Scientist: The target is an ATP/GTP-binding protein from Actinosynnema pretiosum.

Target sequence: MAHPPARQTPTRQTPTPALRRPRRRRLTNPPAERNPLVNTPNLTALIGPPGAGKTTLRTAYPDALVVSLDDNRRALSWCGCANNQDDRLRAFAVQLAHTIAHHALAHGRDVLWDATNAHPADRAALLLLAAEVGATTTARLVLPPLETVLHRNRQRSNEQCACGHSPRVPDQVVRAMHTTITHDLPALPREGWTRIKLPPTTTSSTTA

Starting nanobody, numbered sequentially along the chain: EVQLVESGGGLVQAGGSLRLSCVASGIGANLLFMAWYRQPPGNERDWVATIVKSSTRYADSVKGRFTVSRDNAKNTLYLQMNSLEPEDTATYYCWDILRRIWGQGTLVTVSS

Folding the sequences together gives this model.
Amino acid sequence: MAHPPARQTPTRQTPTPALRRPRRRRLTNPPAERNPLVNTPNLTALIGPPGAGKTTLRTAYPDALVVSLDDNRRALSWCGCANNQDDRLRAFAVQLAHTIAHHALAHGRDVLWDATNAHPADRAALLLLAAEVGATTTARLVLPPLETVLHRNRQRSNEQCACGHSPRVPDQVVRAMHTTITHDLPALPREGWTRIKLPPTTTSSTTA
Amino acid sequence: EVQLVESGGGLVQAGGSLRLSCVASGIGANLLFMAWYRQPPGNERDWVATIVKSSTRYADSVKGRFTVSRDNAKNTLYLQMNSLEPEDTATYYCWDILRRIWGQGTLVTVSS
Repeated sequence: MAHPPARQTPTRQTPTPALRRPRRRRLTNPPAERNPLVNTPNLTALIGPPGAGKTTLRTAYPDALVVSLDDNRRALSWCGCANNQDDRLRAFAVQLAHTIAHHALAHGRDVLWDATNAHPADRAALLLLAAEVGATTTARLVLPPLETVLHRNRQRSNEQCACGHSPRVPDQVVRAMHTTITHDLPALPREGWTRIKLPPTTTSSTTA
Repeated sequence: EVQLVESGGGLVQAGGSLRLSCVASGIGANLLFMAWYRQPPGNERDWVATIVKSSTRYADSVKGRFTVSRDNAKNTLYLQMNSLEPEDTATYYCWDILRRIWGQGTLVTVSS
């Protein structure tokens, strides 16, 4: 629970007086008082397999800090790509993402968490992060039909980076993630999200 | 390389208790971002609980009966299971969230 900060008396400001009209007093420069309903930050977690179209949704959140596991992996990998499979690098990329998101939310900034979030443990970790800082949470499902996701993934380059990996995810991995997320849909409302956002055209028939 | 080994499973009557252990070993091992899952016979793995640092979340089906804890000195994660029901019968796995690795699993059988 945030207390309103102690107020400081606003400092009166003066222009160069001989040369100017009187300045208006700035009455409203007290320390900012938090309004929980207006200033509560939100963590939005995208939930979807590779090829689901998550990049398009990033543009719908222009004021949020995007925390992207792919971007962290590019920054940390020796080869400069997001597809490096070094376990220590990938673990650190996730840990760094948690640190960045924690800091941003604690300072009132909305966060968009851009990852697959296919597993309940991953989602639970984000819910714990949000609870620690008093943020609200949104689960944003990005789950087109499986064949659409497979088609989009197959359009990715299959050229290998120096690390031996490519942007195209094997079909069986995409299928497994899509299946896992689909299986978990009935449980999402019980996980404790403040909001759940479904795509209207791909999952509206499952809302019953 | 980090490895996880679960232990403490066994046969127990309904209403009983068990404590599972997950020991982490290897360079860089820690237990800050961990989860428990279980796989009932013939079914897929189900999430049971997550612990991040000192904060925990539980699946609805186990809230109030199961407790996750960690002993950093022993590099061990625990799952205390009380008021066990036949529906809790499963192979239990610990999962390292950051490293994306599973333990080998330990079988818990709850008889009616």

All structures and effects here come from computation, not from experiment.

In the first trial, what comes of changing binder Arg57 to Ala in CDR2 and Arg100 to His in CDR3?

Colleague: The pair is predicted to be beneficial and becomes the running best. Arg57 lies against target Ala124, Leu127 and Leu128 and hydrogen-bonds to the backbone of Glu191, whereas Ala keeps only Leu128. His100 replaces a salt bridge to target Asp122 with a hydrogen bond. The pose shifts, bringing binder Trp95 against target His119 and binder Arg99 against target Ala91. Shorter side chains may let the nanobody settle better, but neither edit can be credited alone.

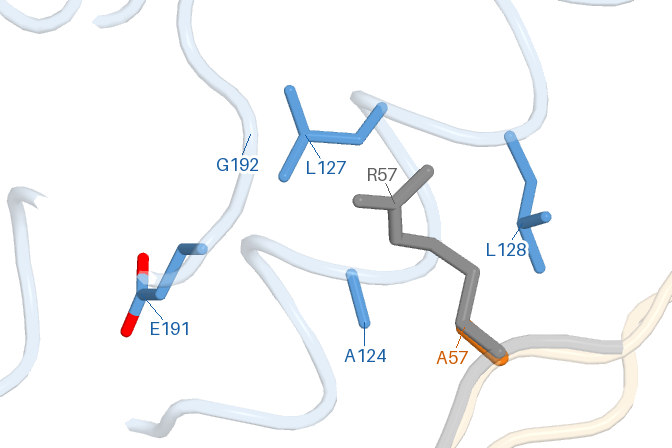
Binder Arg57 to Ala, with the old side chain gray, the new one orange, and target residues including Ala124, Leu127, Leu128 and Glu191 blue. Only one of the repeated predictions is pictured each time, with dashes for its possible hydrogen bonds; the text goes by what most predictions agree on, which may be fewer bonds.

Scientist: Building on that, what about binder Ser55 to Trp in CDR2 with Arg99 to Lys in CDR3?

Colleague: That is expected to be a far weaker binder, so both edits are dropped. Ser55 contacts target Leu128 and Arg99 contacts target Ala91, but the variant cannot be placed reliably. Lys keeps the charge while Trp adds a bulky ring, so crowding is one possibility.

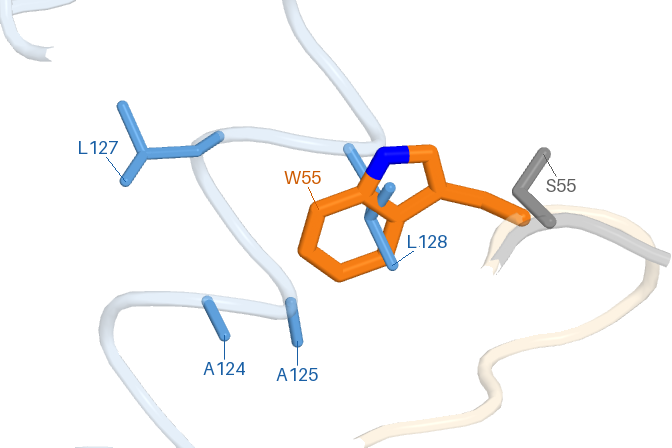
Binder Ser55 to Trp, overlaid on the earlier pose near target Ala124, Ala125, Leu127 and Leu128.

Scientist: And binder Thr56 to Ile in CDR2 with Trp95 to Tyr in CDR3?

Colleague: The result is inferior by the score and is not kept. Position 56 only grazes target Leu128 with either side chain. Trp95 rests against target His119, whereas Tyr meets Ala121, and binder Thr50 gains target Ala125. Meanwhile, binder His100 loses its hydrogen bond to target Asp122. The larger ring may help hold CDR3 where that bond can form.

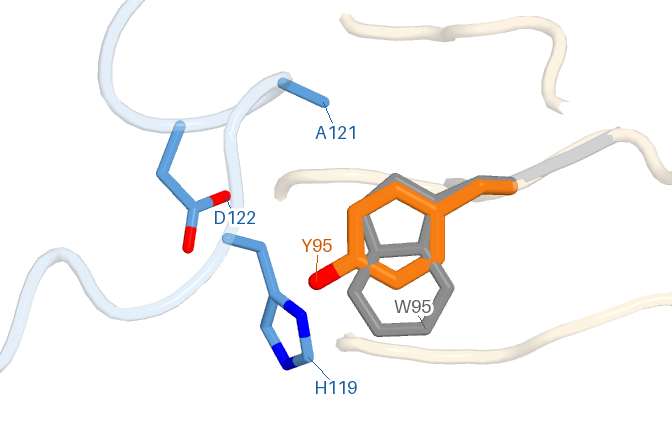
Binder Trp95 to Tyr beside target His119, Ala121 and Asp122.

Scientist: How does binder Phe33 to Tyr in CDR1 fare with Arg99 to Lys?

Colleague: Together they are expected to reduce affinity greatly, and the running best stands. Tyr33 still meets target His98, and Lys99 still meets target Ala91. One edit adds a hydroxyl and the other preserves a positive charge. The contacts do not explain so large a loss.

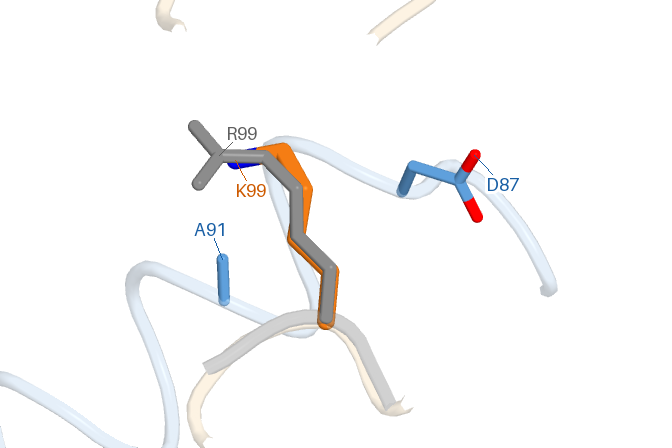
Binder Arg99 to Lys near target Asp87 and Ala91.

Scientist: What happens with binder Phe33 to Leu and, in CDR2, Val52 to Ile?

Colleague: They are predicted to be strongly deleterious and are set aside. In the running best, Phe33 leans on target His98 and Val52 on target Ala125 and Leu128. The variant has no dependable placement. Both edits stay hydrophobic, so shape may matter, through the lost aromatic face or the extra carbon of Ile.

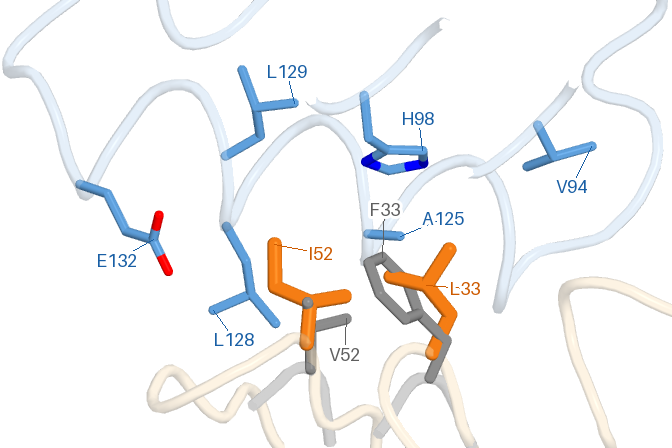
Binder Val52 to Ile and Phe33 to Leu, with target residues including His98, Ala125 and Leu128.

Scientist: Suppose binder Phe33 to Tyr comes with His100 to Leu?

Colleague: That variant is far inferior by the score and is discarded. Its position is uncertain, so I cannot tell whether Tyr33 keeps the contact with target His98. Leu has no polar side-chain atoms to reproduce the hydrogen bond from His100 to target Asp122, which plausibly contributes.

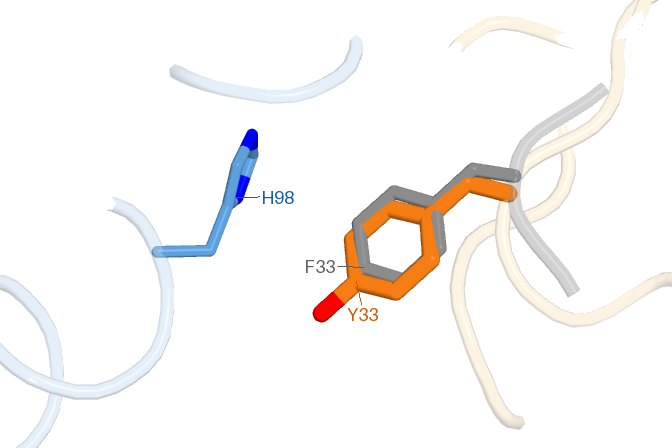
Binder Phe33 to Tyr beside target His98.

Scientist: What about binder Ser55 to Tyr with Leu98 to Pro in CDR3?

Colleague: A much weaker binder is expected, so neither is carried forward. Tyr55 keeps target Leu128 and reaches Glu132. Leu98 touches target Ala91, Val94 and Gln95, while Pro retains the first two. The pose shifts and binder His100 loses its bond to target Asp122. Proline restricts the backbone and may reshape CDR3.

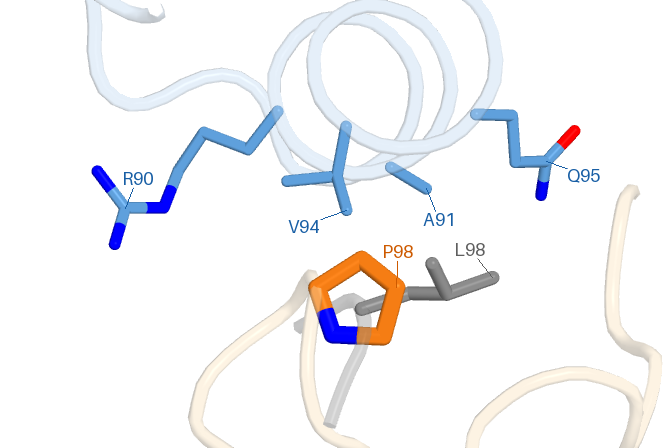
Binder Leu98 to Pro near target Arg90, Ala91, Val94 and Gln95.

Scientist: How do binder Thr56 to Leu and Leu98 to Ser compare with the running best?

Colleague: They are far inferior by the score and do not replace it. Position 56 loses its faint touch on target Leu128, and Ser98 makes no lasting contact where Leu covered target Ala91, Val94 and Gln95. As the nanobody shifts, its Tyr37 leaves target Pro120 and its His100 loses the bond to target Asp122. A small polar side chain probably cannot replace Leu on that largely nonpolar patch.

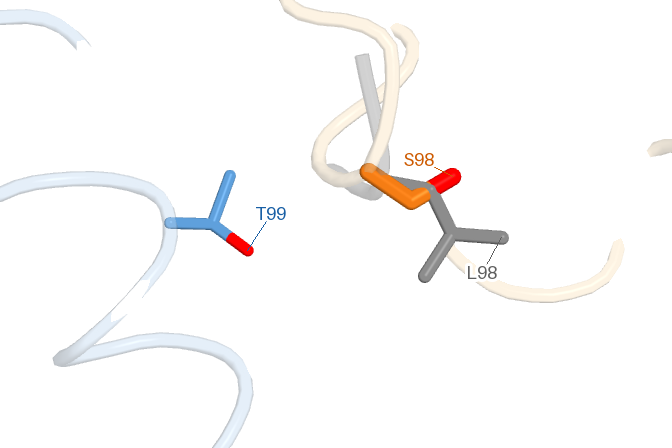
Binder Leu98 to Ser near target Thr99, with the old binder overlaid on the new pose.

Scientist: Within CDR2, what do binder Thr50 to Phe and Val52 to Ile do?

Colleague: They are expected to reduce affinity sharply and are dropped. Thr50 sits against target Ala124, and Val52 against target Ala125 and Leu128. No trustworthy arrangement emerges for the variant. Alanines let a partner approach a helix closely, so there may be little room for larger side chains.

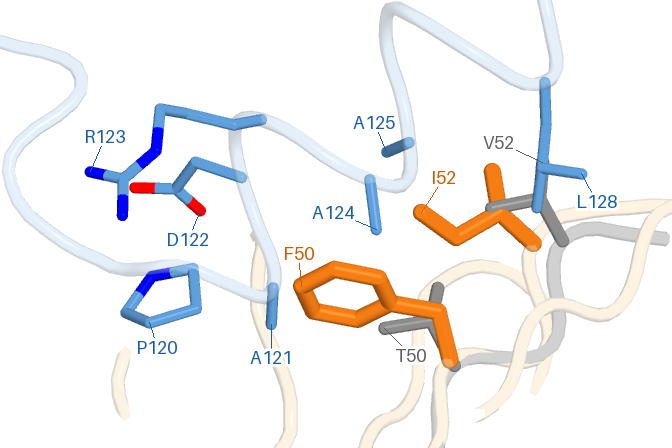
Binder Thr50 to Phe and Val52 to Ile, overlaid on the earlier pose near target Ala121, Ala124, Ala125 and Leu128.

Scientist: And binder Phe33 to Tyr with Ser55 to Asp?

Colleague: This is predicted to be highly deleterious, leaving the running best in place. The original residues meet target His98 and Leu128, respectively, but the new contacts are unresolved. Asp might be repelled by nearby target Glu132. However, Tyr33 has also fared badly with other partners, so charge need not be the cause.

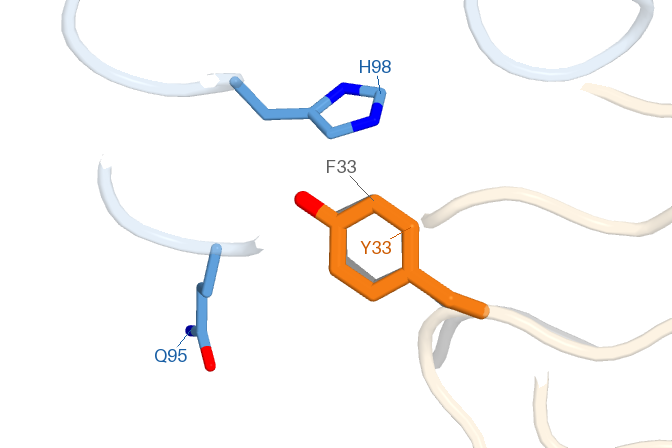
Binder Phe33 to Tyr, superimposed on the earlier pose beside target Gln95 and His98.

Scientist: What follows from binder Thr56 to Arg with Leu98 to Ile?

Colleague: The variant is expected to be a far weaker binder and is not retained. Thr56 only brushes target Leu128, while Leu98 lies along target Ala91, Val94 and Gln95. With no reliable model of the new complex, I cannot separate the different branching of Ile from the added charge and length of Arg.

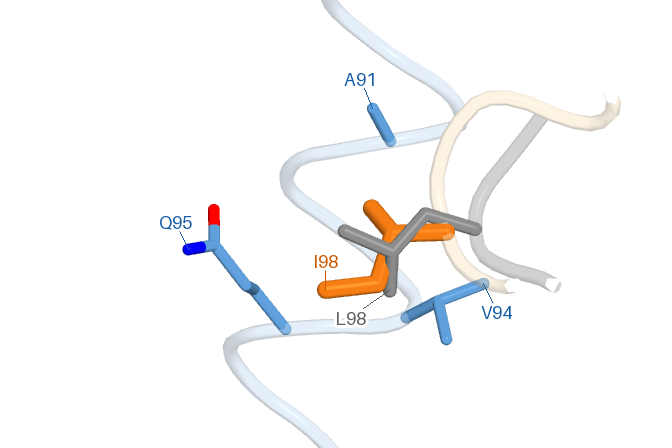
Binder Leu98 to Ile with target Ala91, Val94 and Gln95.

Scientist: How about binder Thr50 to Val and Leu98 to Met?

Colleague: By the score they are greatly inferior, so the running best is unchanged. Val replaces a hydroxyl with a methyl where Thr met target Ala124. Met puts a flexible, unbranched chain where Leu met target Ala91, Val94 and Gln95. The variant's placement is unclear, but hydrophobicity alone seems insufficient for at least one site.

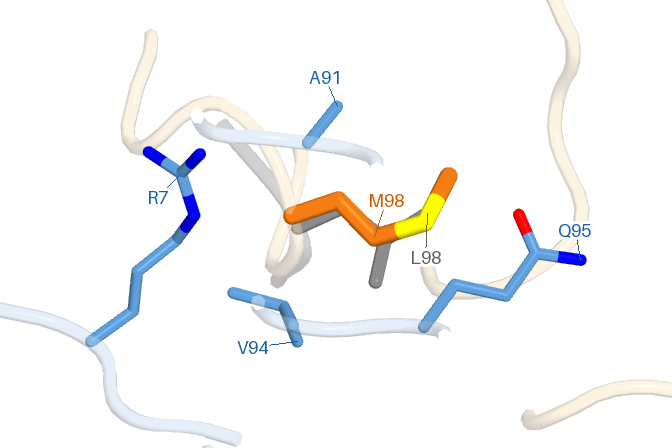
Binder Leu98 to Met with target Arg7, Ala91, Val94 and Gln95.

Scientist: What is the effect of binder Phe33 to Ile with Thr50 to Gly?

Colleague: It is predicted to be severely deleterious, and both are left behind. Ile removes the ring that faced target His98, and Gly removes the side chain that met target Ala124. Lost packing or a looser backbone could be responsible, though there is no credible pose to check.

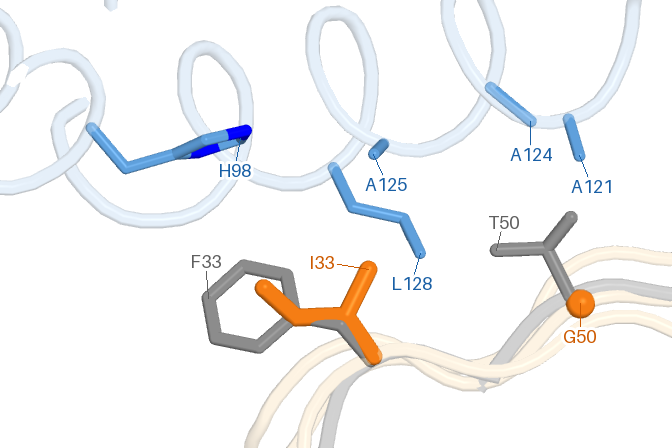
Binder Phe33 to Ile and Thr50 to Gly, overlaid on the earlier pose near target His98, Ala121 and Ala124.

Scientist: And binder Ser55 to Tyr together with Leu98 to Tyr?

Colleague: They are expected to reduce affinity by a wide margin, so neither stays. Large rings replace Ser beside target Leu128 and Leu beside target Ala91, Val94 and Gln95. They may be difficult to accommodate together, but the prediction does not settle on a binding position.

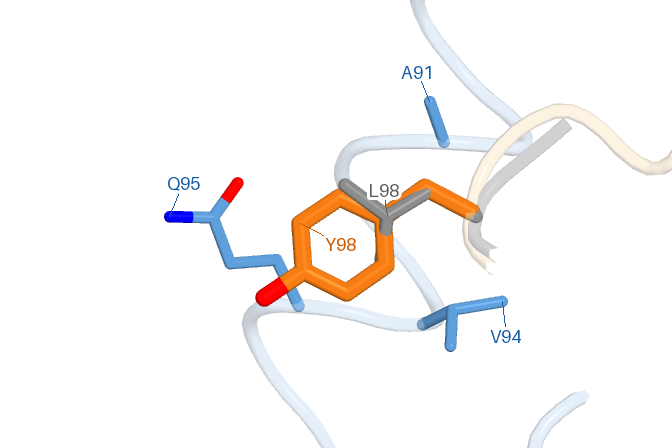
Binder Leu98 to Tyr, superimposed on the earlier pose by target Ala91, Val94 and Gln95.

Scientist: What about binder Ser55 to Arg with Arg99 to Thr?

Colleague: This pair is expected to enhance affinity, and both edits join the running best. Arg55 keeps the contact with target Leu128 and extends to Glu132. Its long aliphatic stem suits leucine, and its positive tip may favor the acidic neighbor, although no salt bridge is modelled. Thr99 only skims target Asp87 and Ala91, where Arg rested against Ala91. Either edit could supply the gain, and reaching Glu132 is no guarantee, since Tyr55 did so alongside Pro98.

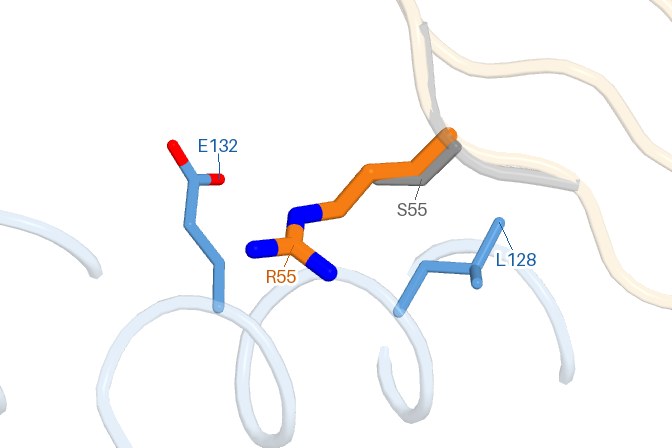
Binder Ser55 to Arg beside target Leu128 and Glu132.

Scientist: From that design, how do binder Arg55 to Asn and Leu98 to Asn fare?

Colleague: They are far inferior by the score, so Arg55 and Leu98 remain. Asn55 keeps target Leu128 but loses Glu132. Asn98 touches target Ala91 and Val94, just as Leu does in the running best, but sets a polar amide against nonpolar side chains. That mismatch and the lost reach and charge at 55 may both count.

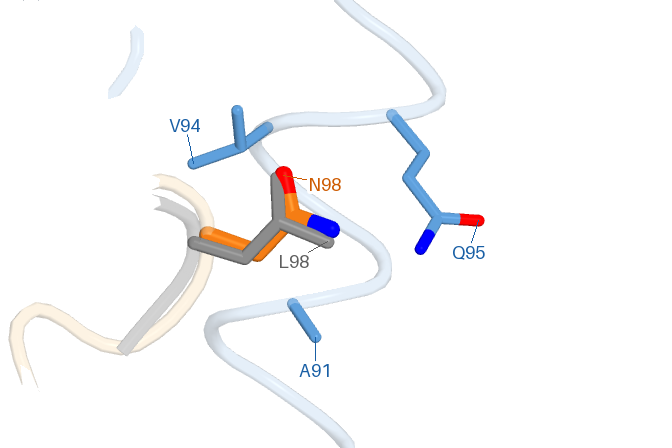
Binder Leu98 to Asn near target Ala91, Val94 and Gln95.

Scientist: What happens with binder Phe33 to His and His100 to Leu?

Colleague: A much weaker binder is expected, and the edits are not adopted. His offers a smaller, more polar ring where Phe met target His98, and Leu100 cannot make the side-chain hydrogen bond to target Asp122. These are inferences from chemistry, because the variant's orientation is uncertain.

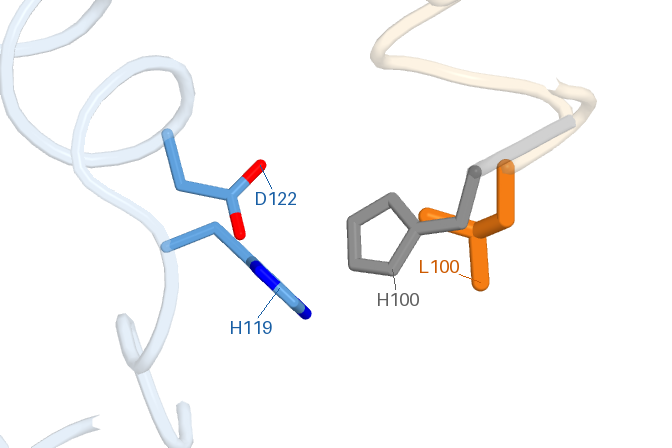
Binder His100 to Leu, overlaid on the earlier pose near target His119 and Asp122.

Scientist: And binder Phe33 to Leu with Ile97 to Lys in CDR3?

Colleague: The combination is predicted to be strongly deleterious, and the running best holds. Phe33 contacts target His98 and Ile97 contacts target Ala121, while their replacements cannot be located with confidence. Besides losing the ring, the variant may pay for burying a charge against alanine, even with target Asp122 nearby.

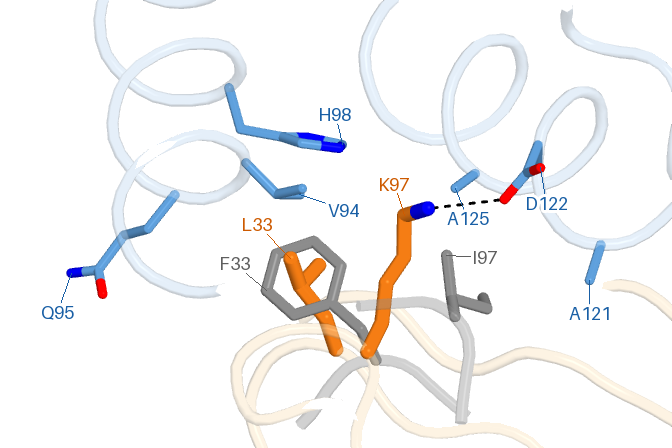
Binder Ile97 to Lys and Phe33 to Leu, with target residues including His98, Ala121 and Asp122.

Scientist: Which design is best overall?

Colleague: The one carrying Ser55 to Arg, Arg57 to Ala, Arg99 to Thr and Arg100 to His. It is far superior to the start by the score, and its interface is predicted with confidence.

Final sequence: EVQLVESGGGLVQAGGSLRLSCVASGIGANLLFMAWYRQPPGNERDWVATIVKSRTAYADSVKGRFTVSRDNAKNTLYLQMNSLEPEDTATYYCWDILTHIWGQGTLVTVSS

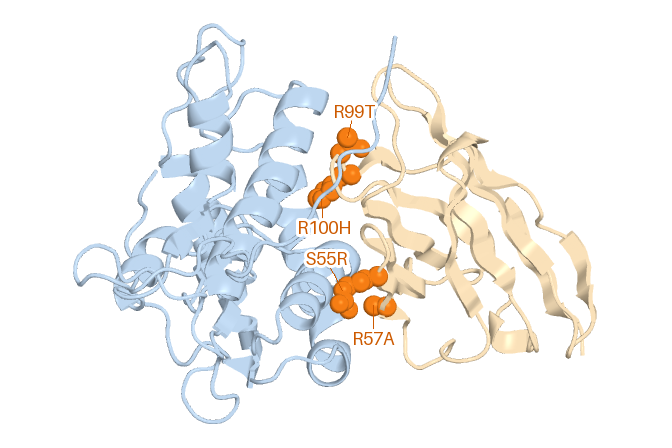
The whole final complex, with the target pale blue, the binder pale orange and side chains that differ from the start as orange spheres.

Scientist: What does this target want from a binder?

Colleague: The predictions favor close, mostly nonpolar packing against its helices. Binder framework residues Tyr37 and Trp47 cover target Pro120 and Ala121, with Tyr37 hydrogen-bonding to the Ala121 backbone. Binder Trp95 and Ile97 also meet that alanine, and elsewhere binder Ile27 touches target Arg88. Compact side chains at binder 50, 52 and 57 suit the surface formed by target Ala124, Ala125 and Leu128.

They also favor binder Phe33 against target His98, and binder Leu98 against target Ala91 and Val94. Every variant replacing either fares far worse, even with similar chemistry. Among polar residues, the preferred design has His100 bonding to target Asp122, a long, positive Arg55 reaching target Glu132, and a small Thr99 at the margin.

The predictions argue against polar residues or proline at binder 98, a charge at 97, Leu at 100, added bulk at 50 and 52, and changes that cost the bond to target Asp122. Because every edit comes paired with another, these preferences are firmer for the combinations than for any single residue.